Q: What is the target?

A: It is the small ribosomal subunit protein uS11, or possibly one domain of it. The binder is a nanobody.

Q: Here are the starting sequences.

Target: MISRLILHVLCTHNNTILSLTNYKGMILDWCSSGRSGFKCAKKSSTYAYQISTERICRKITSLGFKSIDVKIKGLGSGRDIVTRTILNMGISISSLSDITPTPHNGCRPKKKRRT

Nanobody: QVQLVESGGGLVQAGGSLRLSCAASRSDIYIFIMGWYRQAPGKQRELVADITDDGRTNYADSVKGRFTIARDNAKNTAYLQMNSLKPEDTAVYYCNAIYRLGDLDELWGQGTQVTVSS

Where is the site?

A: It spans strand residues of the target, including His8, Leu10, Ile17, Ser19, Trp30 and Lys73, and loop residues such as Gly25, Ile27 and Arg35. Numbering is sequential along each chain, with no antibody scheme. All structures and binding effects here are computed estimates, untested by experiment. Each trial changes the parent, meaning the best design so far.

Q: Evaluate the effect of R100F on the nanobody's affinity for the target.

A: Predicted affinity increases. In CDR3, Arg100 lies against the target's Gly25 and hydrogen-bonds to its backbone. Phe100 gives up that bond but covers His8, Thr21 and Ile27 as well as Gly25, suggesting that this patch suits a flat, nonpolar ring. The binder's Asp103 also gains a salt bridge to the target's Lys73. This design becomes the parent.

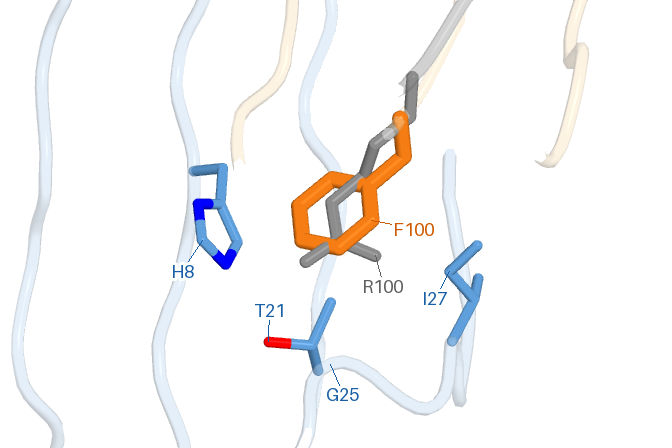
R100F beside the target's His8, Thr21, Gly25 and Ile27, with the old side chain gray, the new one orange and target residues blue. Throughout, dashed lines are the polar contacts of just the one model drawn; only those that persist from model to model count as bonds in the text.

Q: What consequence does F32V/N96Q have for binding?

A: Binding is predicted to weaken, so the parent stays. Phe32 in CDR1 spans the target's Ser19, Ile27 and Trp30, whereas the smaller valine reaches only Trp30. In CDR3, Asn96 just grazes the target's Arg35 and Gln96 makes no lasting contact, while Leu104 loses the target's Val9. Losing the ring is the likelier cause, though the changes are not separated.

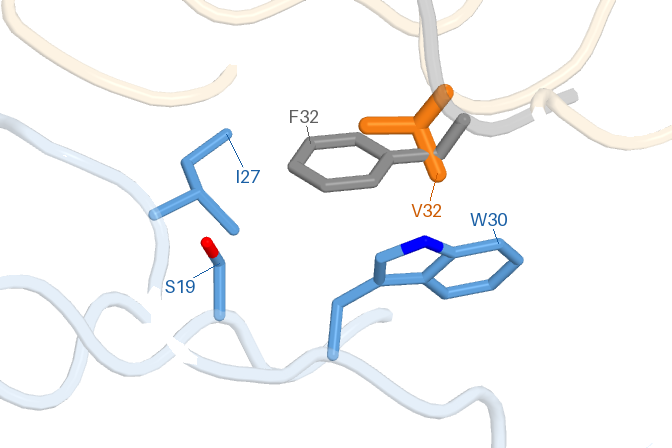
F32V with the target's Ser19, Ile27 and Trp30.

Q: Does T57V compromise binding relative to the parent?

A: No, it roughly matches it in the prediction. Thr57 in CDR2 only brushes the target's Ser36, and valine, similar in shape but without the hydroxyl, has no steady contact. Little seems to be at stake here, and the change is not kept.

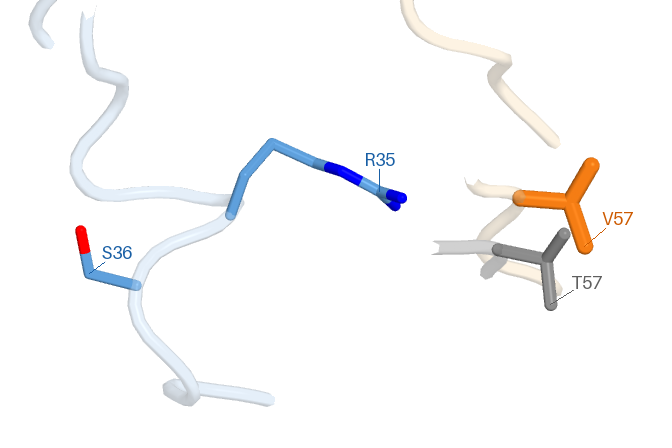
T57V near the target's Arg35 and Ser36.

Q: Will the target be bound less tightly after F32V/D103W?

A: Yes, far less tightly, by prediction. The changes remove the CDR1 ring lying over the target's Ser19, Ile27 and Trp30, and the CDR3 charge paired with its Lys73. The variant cannot be placed reliably on the target, so its new contacts are unknown. Both changes are dropped.

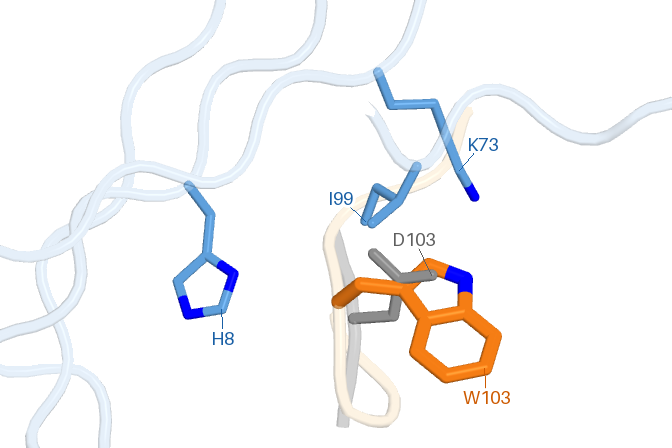
D103W with the target's His8, Lys73 and Ile99.

Q: Would F32Y/D105N hurt how the nanobody sticks to the target?

A: No, it should help, according to the prediction. Tyr32 keeps the ring's contacts with the target's Ser19, Ile27 and Trp30, and adds a hydrogen bond to Ser19. In CDR3, Asn105 hydrogen-bonds to the target's Lys73 in place of aspartate's salt bridge. The binder's Asp103 still pairs with that lysine and now also touches the target's Ile99. The added hydroxyl is a plausible source of the gain, but neither change can be credited alone. Both join R100F in the parent.

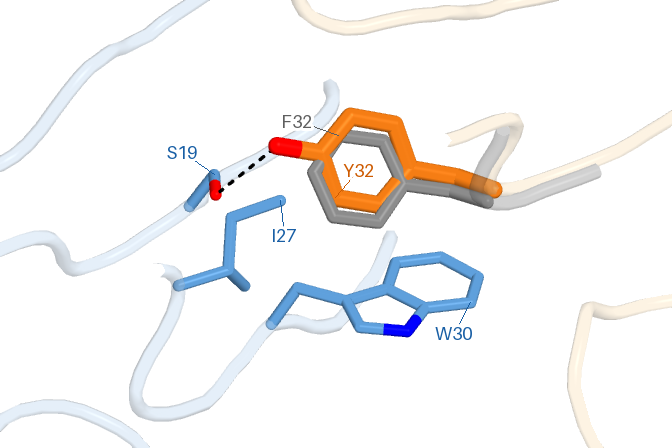
F32Y with the target's Ser19, Ile27 and Trp30.

Q: How does Y32E/T52V affect affinity?

A: Computed affinity decreases, and the parent is unchanged. Glu32 still hydrogen-bonds to the target's Ser19 and touches Trp30, but loses tyrosine's packing against Ser19 and Ile27. In CDR2, Val52 keeps threonine's contact with the target's Trp30 but not with Arg35. Either loss could contribute.

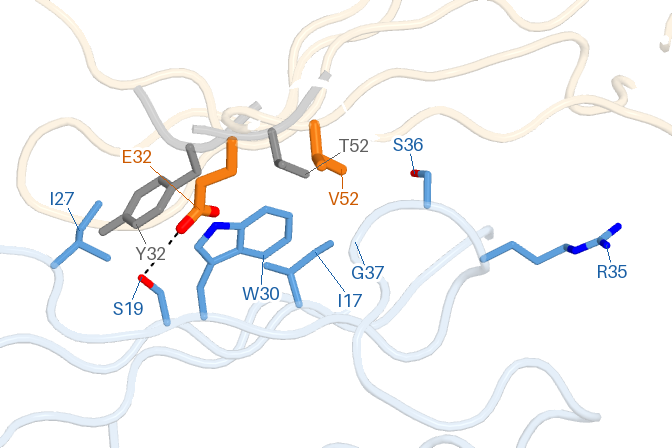
Y32E/T52V with target residues including Ser19, Ile27, Trp30 and Arg35.

Q: What does D103W on its own do to binding?

A: Modeled binding becomes weaker, so it is not kept. Tryptophan rests against the target's Ile99, as Asp103 does, but cannot form the salt bridge to Lys73. Beside this lysine, a negative charge appears to be worth more than a large hydrophobic surface.

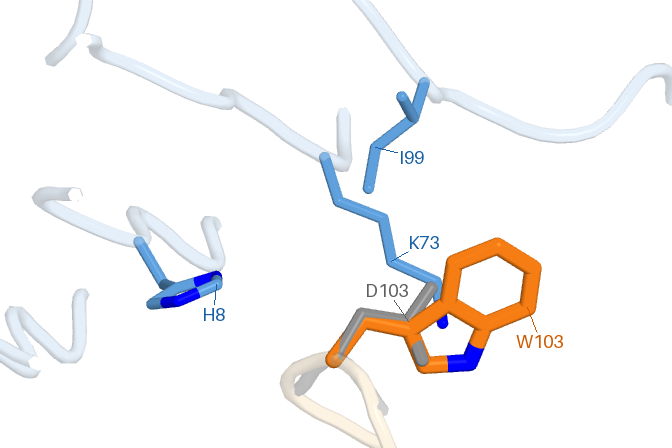
D103W beside the target's His8, Lys73 and Ile99.

Q: Does D53E compromise binding?

A: No, it is predicted to be about level with the parent. At this CDR2 position, both aspartate and glutamate lie against the target's Trp30 and hydrogen-bond to it. The extra methylene seems to be accommodated without adding anything, and Asp53 stays.

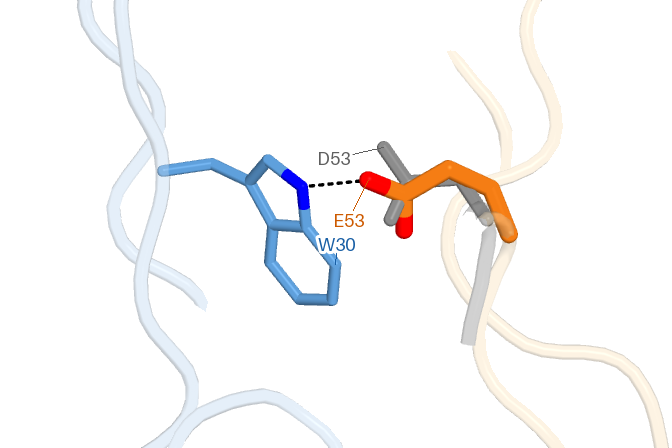
D53E with the target's Trp30.

Q: Will the target be held less tightly after R56Q/L104F?

A: Yes, much less tightly in the model, and neither change is kept. Arg56 in CDR2 has a backbone hydrogen bond with the target's Arg35, which Gln56 hardly reaches. In CDR3, Phe104 retains leucine's contacts with the target's His8, Val9, Leu10, Ile17 and Ser19, and its backbone bond to Lys73.

Elsewhere, the binder's framework Tyr37 loses the target's Asn14, Asp50 loses its salt bridge to Arg35, and Asn105 loses its bond to Lys73. Such scattered losses suggest that the whole nanobody shifts, perhaps to fit the bulkier ring, though R56Q may share the blame.

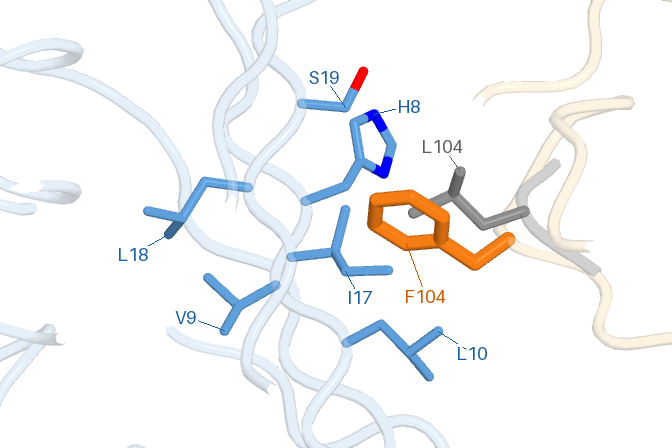
L104F, with the old binder laid onto the new pose, beside target residues including His8, Leu10, Ile17 and Ser19.

Q: Would Y30E/D53I hurt the nanobody's hold on the target?

A: Yes, it is predicted to hurt, so the parent stands. In CDR1, Glu30 still touches the target's Ile27, but puts a charge where tyrosine offers a ring to that nonpolar side chain. Ile53 stays against the target's Trp30 without aspartate's hydrogen bond, and the binder's Phe100 slips off the target's Gly25. Either change could be responsible.

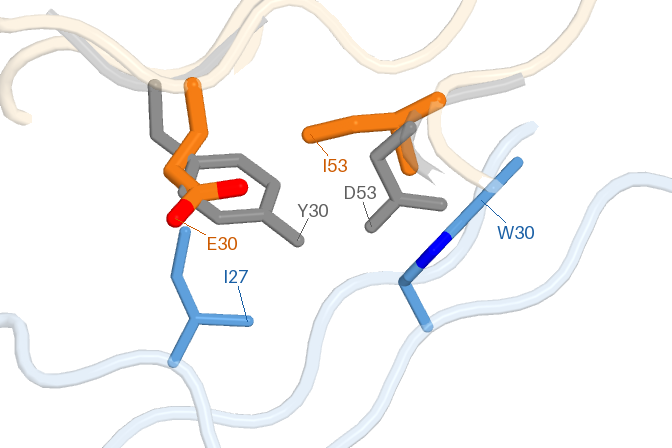
Y30E/D53I with the target's Ile27 and Trp30.

Q: Evaluate the effect of Y32F/F100Y on affinity.

A: Affinity is expected to decrease, and the pair is dropped. Phe32 keeps the target's Ile27 and Trp30 but loses both the bond and the packing with Ser19. Tyr100 covers His8, Thr21, Gly25 and Ile27 just as phenylalanine does, with no new bond for its hydroxyl. The salt bridge from the binder's Asp50 to the target's Arg35 also goes. This fits a hydroxyl being useful at 32, though a penalty at 100 remains possible.

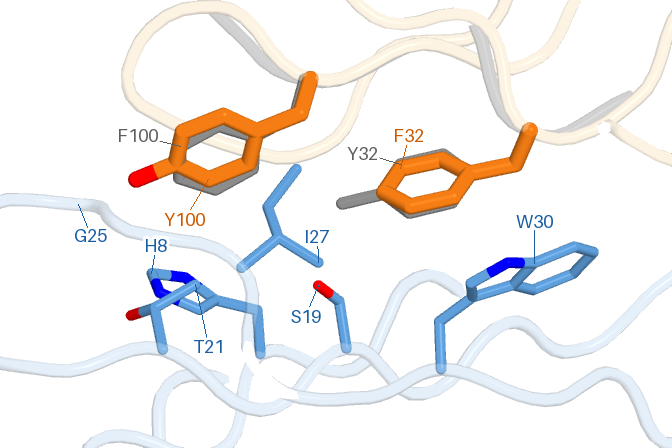
Y32F/F100Y with the target's His8, Ser19, Thr21, Gly25, Ile27 and Trp30.

Q: What consequence does Y32R have for binding?

A: Predicted binding becomes much weaker, and Tyr32 stays. Arginine reaches the target's Ile27 and Trp30 but loses Ser19 altogether, and the binder's Asp53 no longer touches or bonds to Trp30. A flexible, charged chain seems a poor substitute for the ring, and apparently unsettles the neighboring CDR2 too.

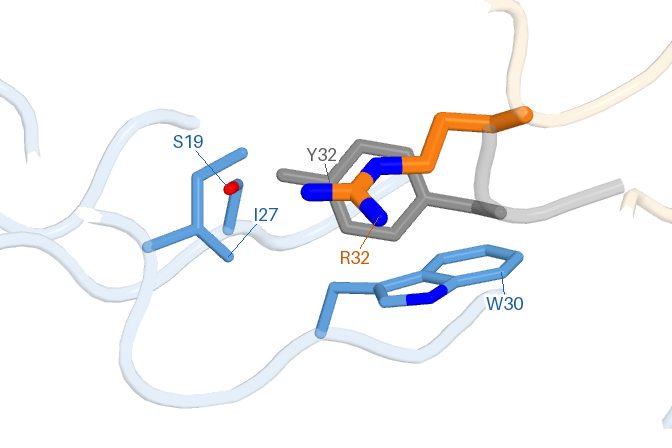
Y32R with the target's Ser19, Ile27 and Trp30.

Q: Does Y32L/I33K compromise binding relative to the parent?

A: Yes, severely, in the prediction, so the parent stays. Leucine removes the ring and hydroxyl that meet the target's Ser19, Ile27 and Trp30. Lysine brings a charge to the next CDR1 position, where Ile33 lies against Trp30. No dependable pose emerges, so contacts cannot show which change matters more.

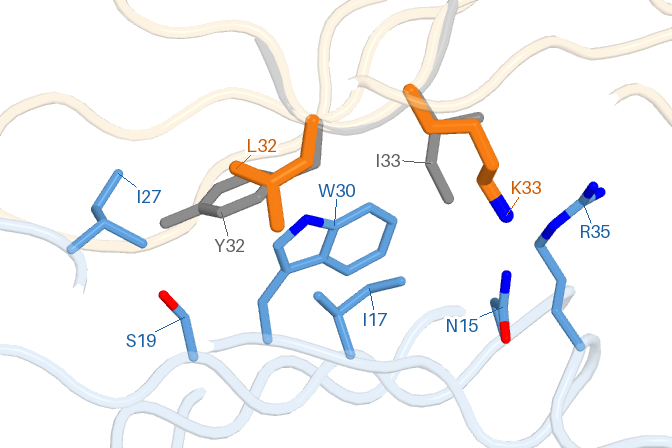
Y32L/I33K laid onto the parent's pose, with target residues including Ser19, Ile27, Trp30 and Arg35.

Q: Will the target be bound less tightly after G102R?

A: No, about equally tightly, as modeled. Glycine and arginine at this CDR3 position both only graze the target's His8. The long side chain probably points into solvent, and the change is not carried forward.

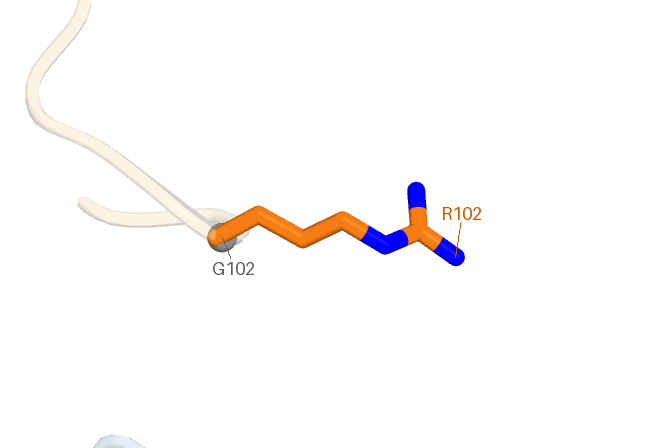
G102R, with no target residue close enough to be drawn.

Q: Would Y32E alone hurt binding?

A: Yes, it is predicted to hurt a great deal, and it is not kept. Glutamate preserves the hydrogen bond to the target's Ser19 and the contact with Trp30, but loses tyrosine's packing on Ser19 and Ile27. The bond apparently cannot make up for the missing ring. The contacts do not explain why the drop is milder when T52V accompanies it.

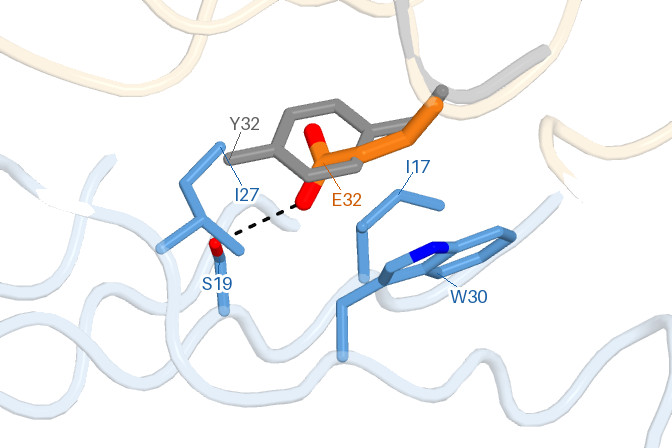
Y32E with the target's Ile17, Ser19, Ile27 and Trp30.

Q: How does R56M affect affinity?

A: It has no discernible effect on predicted affinity, so Arg56 stays. Met56 trades the backbone bond with the target's Arg35 for packing against its Phe38. The binder's Tyr37 gains a hydrogen bond to the target's Ser36, while Asp50 loses its salt bridge to Arg35. Gains and losses may cancel, and those particular links to Arg35 look replaceable.

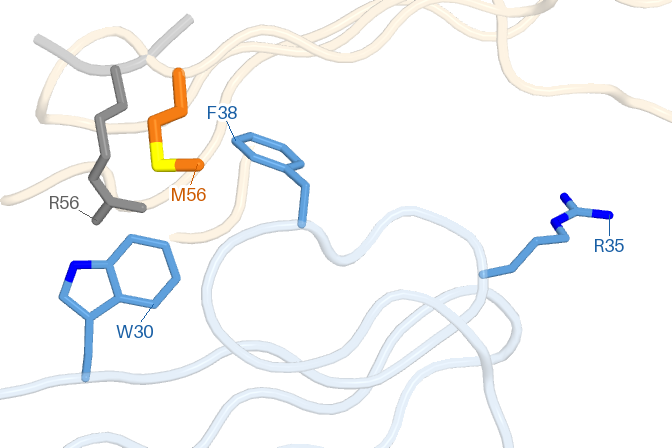
R56M with the target's Trp30, Arg35 and Phe38.

Q: What does Y32E/I98S do to binding?

A: Computed binding becomes far weaker, and both changes are dropped. Besides the loss of the Tyr32 ring, a small polar serine replaces Ile98 in CDR3, which lies against the target's hydrophobic Leu10 and Ile17. The variant has no trustworthy pose. Since Y32E alone already causes a large predicted drop, the cost of I98S is unknown.

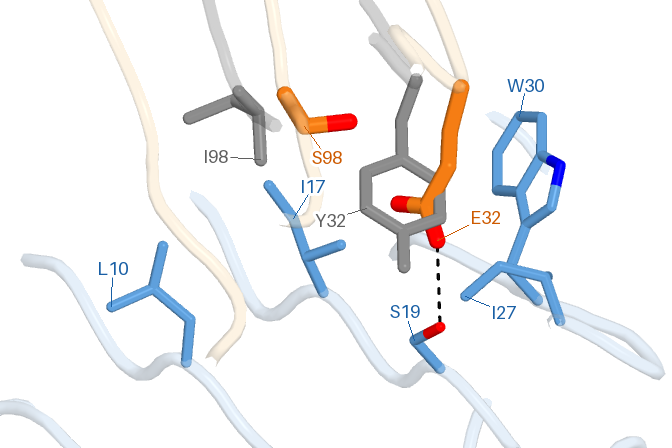
Y32E/I98S with the target's Leu10, Ile17, Ser19, Ile27 and Trp30.

Q: Which design is best overall?

A: The one carrying F32Y/R100F/D105N. It is predicted to bind far better than the starting nanobody, and its interface is modeled with confidence.

Its sequence is: QVQLVESGGGLVQAGGSLRLSCAASRSDIYIYIMGWYRQAPGKQRELVADITDDGRTNYADSVKGRFTIARDNAKNTAYLQMNSLKPEDTAVYYCNAIYFLGDLNELWGQGTQVTVSS

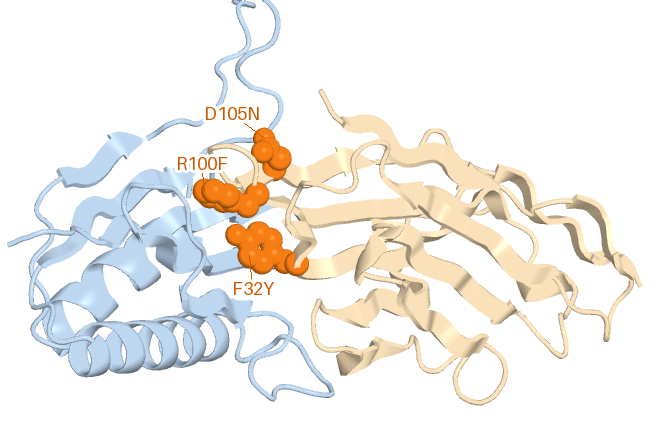
The whole final complex, with the target pale blue, the binder pale orange and the side chains that differ from the start as orange spheres.

Q: What does this target want from a binder?

A: The predictions favor aromatic rings over its strands and adjoining loop, supported by well-placed polar groups. The best-supported choices are binder Phe100 across the target's His8, Thr21, Gly25 and Ile27, Tyr32 across Ser19, Ile27 and Trp30 with a hydrogen bond to Ser19, and an acidic residue at 103 facing Lys73.

The favored design also sets the binder's aliphatic Ile98 and Leu104 against the target's Leu10 and Ile17, Tyr30 against Ile27, Ile33 against Trp30 and Asn105 beside Lys73, though these are changed only in pairs. Either acid serves at binder position 53, bonding to Trp30, and Met56, Val57 and Arg102 are tolerated without gain.

Above all, the predictions argue against a charged side chain at binder position 32, and also against trading the charge at 103 for bulk. With less certainty, they discourage smaller aliphatic residues at 32, a ring at 104, charges at 30 or 33, and losing the hydrogen bond at 53.